# Tuning a minibinder against a Polyangium DUF6968 protein

On this DUF6968 domain-containing protein from Polyangium, a helix mixing hydrophobic and charged side chains lies beside a strand, with loops around them, one rich in acidic residues. A 76-residue minibinder covered that surface with its second and third helices.

Target sequence: MTATPPIGLDPIAERELEYRDTPDAPVRKAVIRIGRPRHVPPPPGEEDLTADYWVCPYEITIEEGNVRSSHAYGADSIQALQLAISKIGVELRHLFPGHFTMDGNSEIGFPVIDNGVT

Starting binder: MSLKEELIEELKELKEEIRKDKKLSSKVRIALLNMADALLDIAEEKPDEISEEERRKLEKLAKKIKATRKKYKKAQ

Co-folded model of the target and the binder:
């Protein structure tokens, strides 16, 4: 999946987290927002043009002006949503290791789906 | 070639193999491509050099993608 679709977020869910640049830094508010999954044309470069594609956009916002926007594709709206949650989990663990807590706990509730398929 | 660049090349090759794999259902193929893209984005967004621990963690996830591909290809 090589292109970001030009769609708005249309938020359906959100979660507040605490973010720190370093262990000693002041807490800043972070918000994870997940948008409504939407049926879309096949992404550019896709070879299976007969499959159904759904996209679930999401945003990770750390204080005003620090926004990461991304998305996950799915074969249906449920899978797109599930894969977005899993992709957020992978990003928070590996791009921002140790930076996020929820109510002071490192468990923040974005599980990575074990096999990547559901 | 750096360890970061080797990982990125490996992931790009894996992504292309998955995209062309006609023995995968649409559901499985799309899921594996999302995960490969996530790993590529992470590797490309890291600083010029990644730690050995970070590389090991990302390689473990890439191995999971490969194992899942093998598992679900047979199931079809």
């Amino acid at each position: 999946m090589t292109a970001t679709p030009p769609i708005g977020l249309d938020p359906i869910a959100e979660r507040e987290l605490e973010y720190r640049d370093t262990p000693d830094a002041p807490v800043r508010k972070a918000v994870i927002r997940i948008g409504r999954p939407r049926h879309v044309p096949p992404p550019p470069g896709e070879e299976d043009l007969t499959a159904d594609y759904w996209v679930c956009p999401y945003e990770i916002t750390i204080e005003e002006g620090n926004v990461r926007s991304s998305h996950a594709y799915g074969a249906d709206s449920i899978q797109a949503l599930q894969l977005a949650i899993s992709k957020i989990g992978v990003e928070l663990r590996h791009l921002f290791p140790g930076h996020f807590t929820m109510d002071g706990n490192s468990e923040i509730g974005f599980p990575v789906i074990d096999n990547g398929v559901t | 070639m750096s360890l970061k660049e080797e990982l990125i090349e490996e992931l790009k090759e894996l992504k292309e193999e998955i995209r062309k794999d006609k023995k995968l259902s649409s559901k499985v193929r799309i899921a594996l491509l999302n995960m490969a893209d996530a790993l590529l984005d992470i590797a490309e967004e890291k600083p010029d050099e990644i730690s050995e621990e970070e590389r090991r963690k990302l390689e473990k996830l890439a191995k999971k993608i490969k194992a899942t591909r093998k598992k679900y290809k047979k199931a079809q």

Each round made one mutation in the parent, the best design so far. All structures and outcomes here were computed, not measured in the lab.

## Round 1: K46Y

Predicted affinity fell with K46Y. The binder's Lys46, in a loop, had hydrogen-bonded to the backbone of target His94, whereas tyrosine only grazed that residue. A rigid ring probably could not reproduce the reach of lysine's flexible chain.

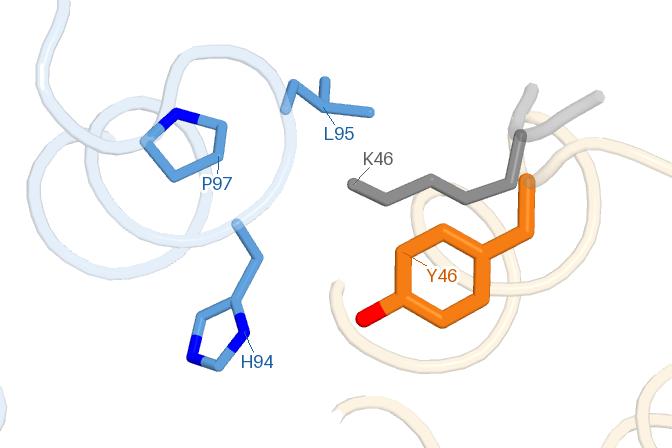
K46Y near target His94, Leu95 and Pro97, with the old side chain gray, the new one orange and target residues blue. Here and below, any dashes link polar atoms that lie close in one sampled model; a bond that most other predictions lack is treated as absent in the text.

## Round 2: L58R

L58R ranked far lower than the parent. Leucine on helix 3 had rested against target His94; arginine hardly reached it, and binder Arg29 lost its bonds to target Asp48 and Tyr53. Accommodating a long, charged side chain may have shifted the wider interface.

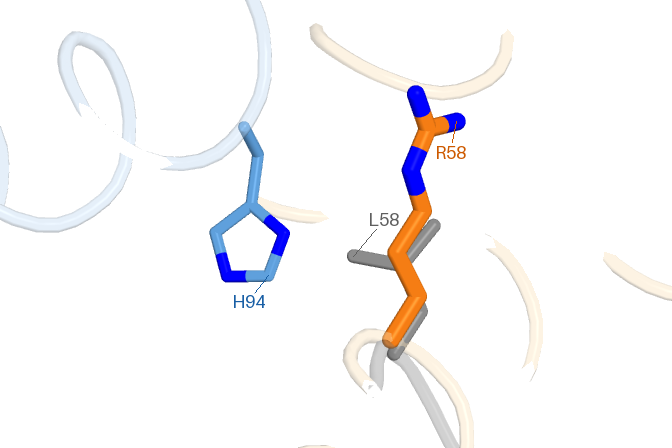
L58R beside target His94.

## Round 3: R19K

R19K left predicted affinity about level and was not kept. On helix 1, both side chains only skimmed the target's acidic loop around Glu47, so preserving the charge at this peripheral site plausibly changed little.

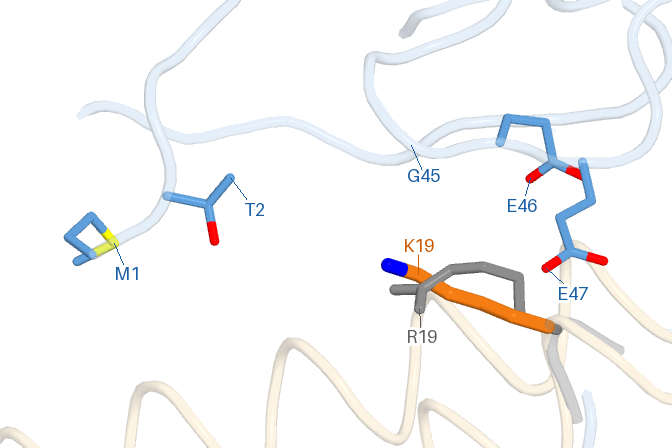
R19K near target Gly45, Glu46 and Glu47.

## Round 4: M35S

The ranking hardly moved with M35S, so the parent stayed. Methionine on helix 2 had leaned on target Val90, while serine just brushed the target loop around Asp114. New contacts elsewhere, including binder Asn34 against target Leu83, may have offset the loss.

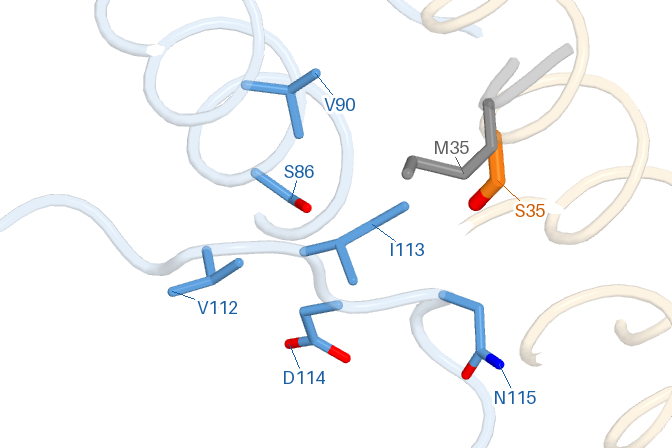
M35S with target Val90, Ile113, Asp114 and Asn115.

## Round 5: Y72Q

Y72Q made no clear difference to predicted binding and was set aside. The helix 3 tyrosine had lain against target Val117, and glutamine found no stable partner, suggesting that the ring contributed little.

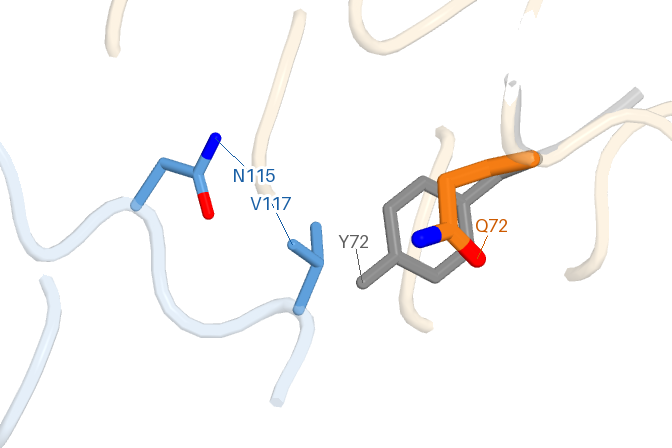
Y72Q near target Asn115 and Val117.

## Round 6: A38Q

A38Q was predicted to impair binding severely. Alanine on helix 2 had sat against target Lys87. Glutamine added a hydrogen bond to that residue's backbone and reached target Val90, but binder Met35 and Ile42 both lost contact with Val90. The larger side chain may have wedged the helices apart.

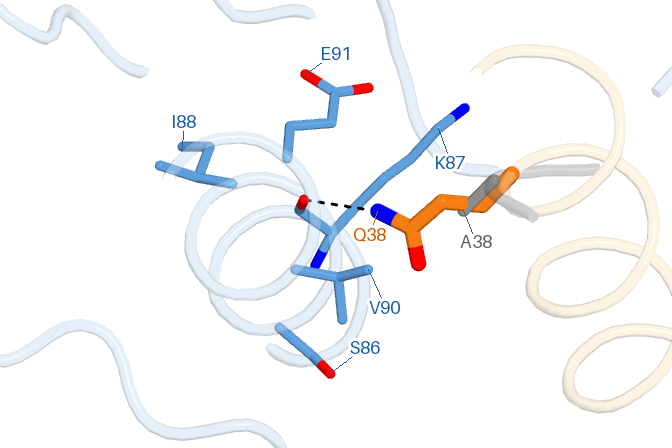
A38Q facing target Lys87, Val90 and Glu91.

## Round 7: L33A

With L33A, the design ranked lower. Shortening this helix 2 leucine removed its contact with target Met1, which also parted from binder Asp37. Alanine likely offered too little hydrophobic surface to hold the methionine.

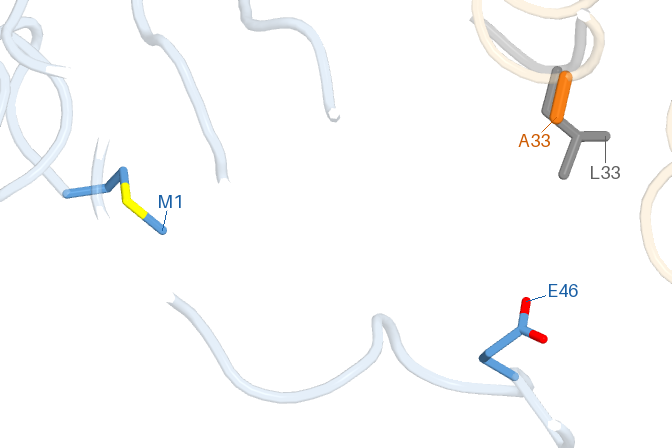
L33A near target Met1 and Glu46.

## Round 8: R29S

R29S lowered predicted affinity. From helix 2, arginine had formed salt bridges with target Glu46 and Asp48 and a hydrogen bond to target Tyr53. Short, neutral serine kept none of them. Binder Arg19 picked up Glu46, apparently without making up the difference.

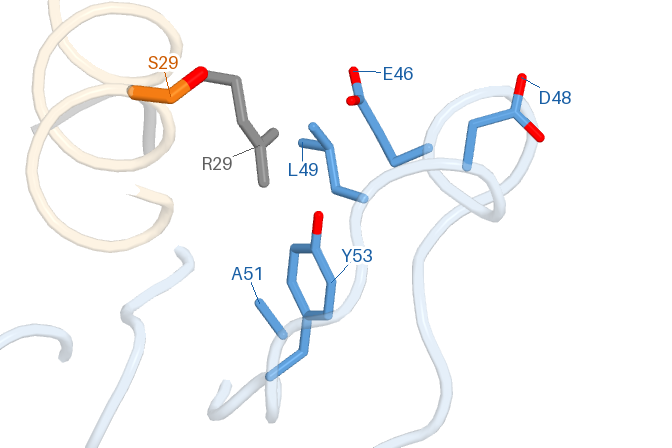
R29S among target Glu46, Asp48, Leu49 and Tyr53.

## Round 9: L58S

L58S ranked alongside the parent, which remained the starting design. Serine gave up most of leucine's contact with target His94, while binder Lys57 gained a hydrogen bond to the backbone of target Arg93. Arginine's earlier penalty therefore probably reflected its size or charge more than the missing leucine.

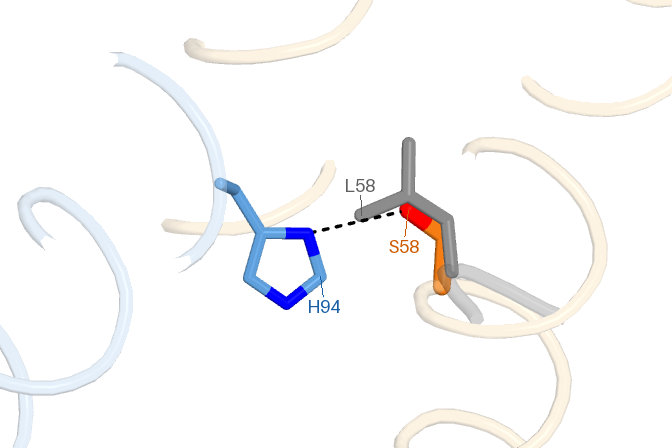
L58S beside target His94.

## Round 10: M35Q

Predicted affinity rose with M35Q, giving a new parent. Glutamine traded methionine's contact with target Val90 for glancing ones with target Leu83, Ile113 and Gly116. Binder Asn34 also settled against Leu83, and binder Thr68 against Gly116. Since serine had brought no gain, polarity combined with length may matter, though these light contacts leave the cause uncertain.

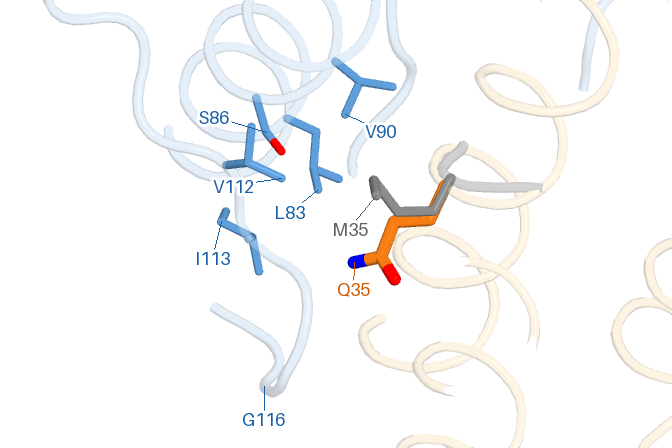
M35Q with target Leu83, Val90, Ile113 and Gly116.

## Round 11: I42V

I42V was predicted to improve binding and joined M35Q in the parent. Isoleucine on helix 2 had touched target Val90, Glu91 and His94; valine touched Glu91, His94 and Leu95. Binder Gln35 also gained a hydrogen bond to the backbone of target Gly116. Removing one carbon may have let the helix seat better while keeping this spot hydrophobic.

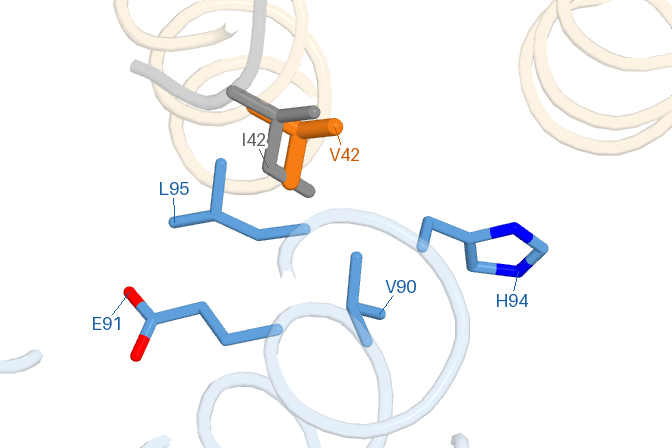
I42V facing target Val90, Glu91, His94 and Leu95.

## Round 12: K64A

Predicted binding held steady with K64A, which was not carried forward. Alanine on helix 3 still touched target Asp114 but could not form lysine's salt bridge. Such pairs often add little when water competes for the charges, as may have happened here.

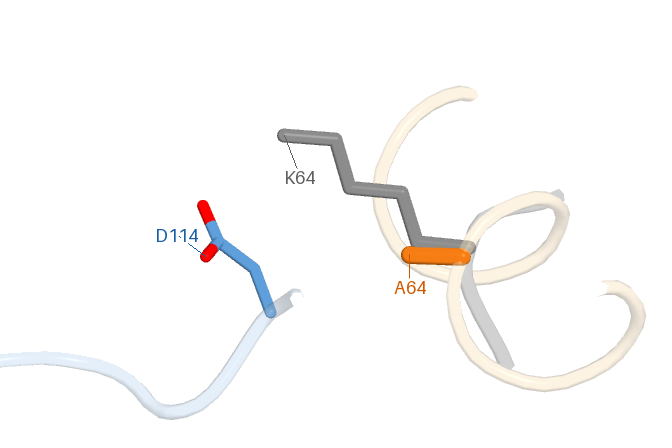
K64A beside target Asp114.

## Round 13: D41L

D41L ranked about the same, leaving the parent in place. The helix 2 aspartate had paired with target Lys87 while lying near the like-charged target Glu91. Leucine simply rested against Glu91, so losing both an attraction and a repulsion may have evened out.

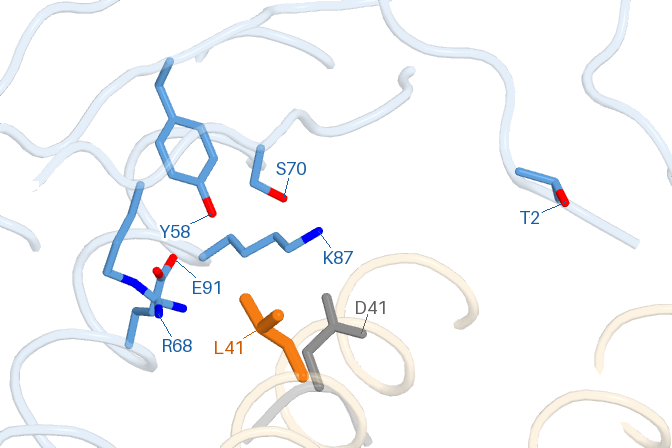
D41L near target Lys87 and Glu91.

## Round 14: N34S

N34S ranked higher and was added to the parent. On helix 2, serine kept asparagine's hydrogen bond to the backbone of target Tyr73 and its contact with target Leu83, but no longer pressed against target Ala72 and Tyr73. Binder Gln35 now lay against Leu83 too. A smaller residue perhaps made the same bond with less crowding at the strand.

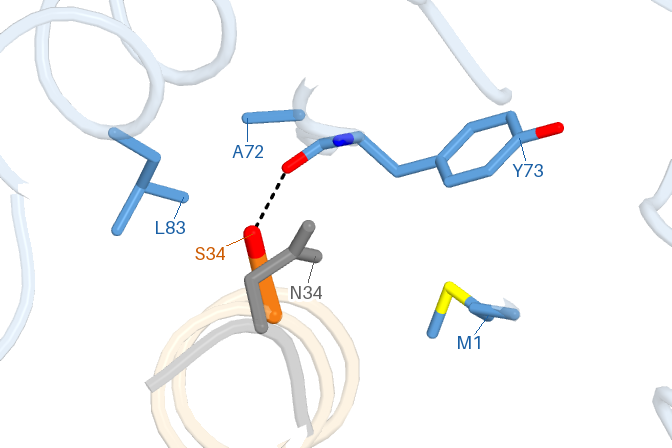
N34S with target Ala72, Tyr73 and Leu83.

## Round 15: K20M

K20M had little effect on predicted affinity and was dropped. Methionine on helix 1 made fuller contact with target Glu47 than lysine had, but a nonpolar side chain presumably gains little beside a carboxylate.

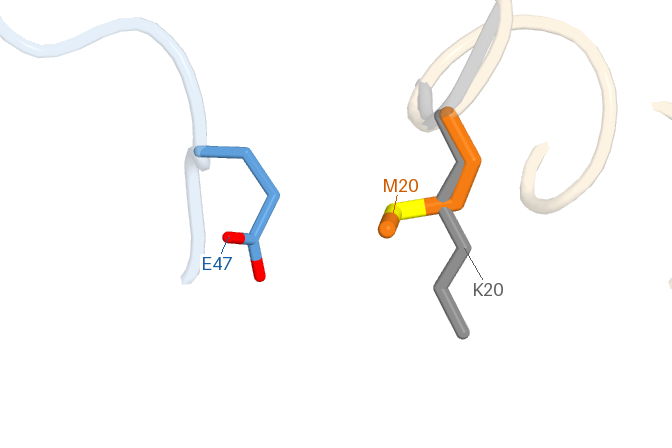
K20M beside target Glu47.

## Round 16: E45A

E45A left the ranking essentially unchanged and was not adopted. Alanine on helix 2 preserved the contact with target Leu95 while losing glutamate's salt bridge to target Arg68, suggesting that this bridge was dispensable.

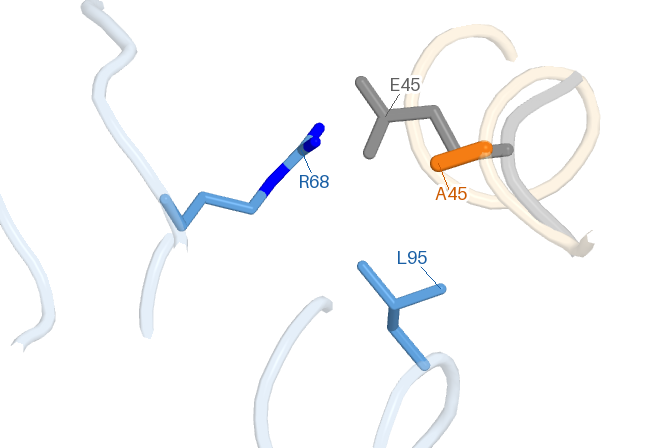
E45A near target Arg68 and Leu95.

## The resulting design: N34S/M35Q/I42V

The best design overall, N34S/M35Q/I42V, ranked far higher than the start, and its interface was predicted with confidence.

Final binder: MSLKEELIEELKELKEEIRKDKKLSSKVRIALLSQADALLDVAEEKPDEISEEERRKLEKLAKKIKATRKKYKKAQ

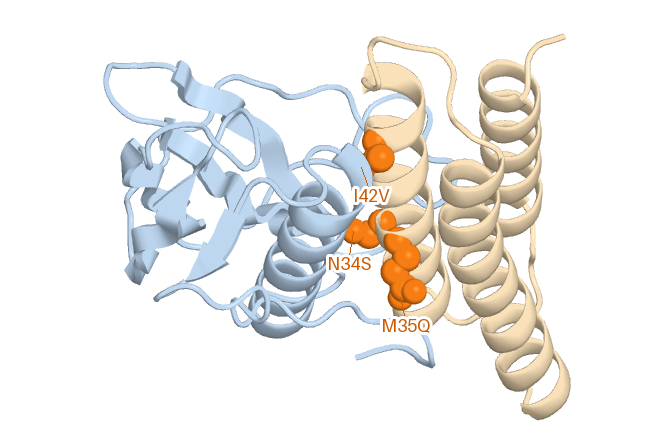
The final complex, with the target pale blue, the binder pale orange and the N34S/M35Q/I42V side chains as orange spheres.

## What this target wants

The predictions favored an interface carried by binder helix 2. They preferred arginine at position 29 for the target's acidic loop, and leucine's hydrophobic bulk at 33 for target Met1. Small, polar serine at 34 and longer, polar glutamine at 35 offered hydrogen bonds to the target backbone. Facing the target helix, compact nonpolar residues ranked best: alanine at 38 and valine at 42. Just beyond, binder Lys46 reached the backbone of target His94.

The models argued most strongly against glutamine at binder position 38 and arginine at 58, and also against tyrosine at 46 or truncating 29 or 33. The salt bridges from binder positions 41, 45 and 64 each appeared expendable. Along the middle of the helix, a close fit seemed to matter more to predicted binding than added bulk.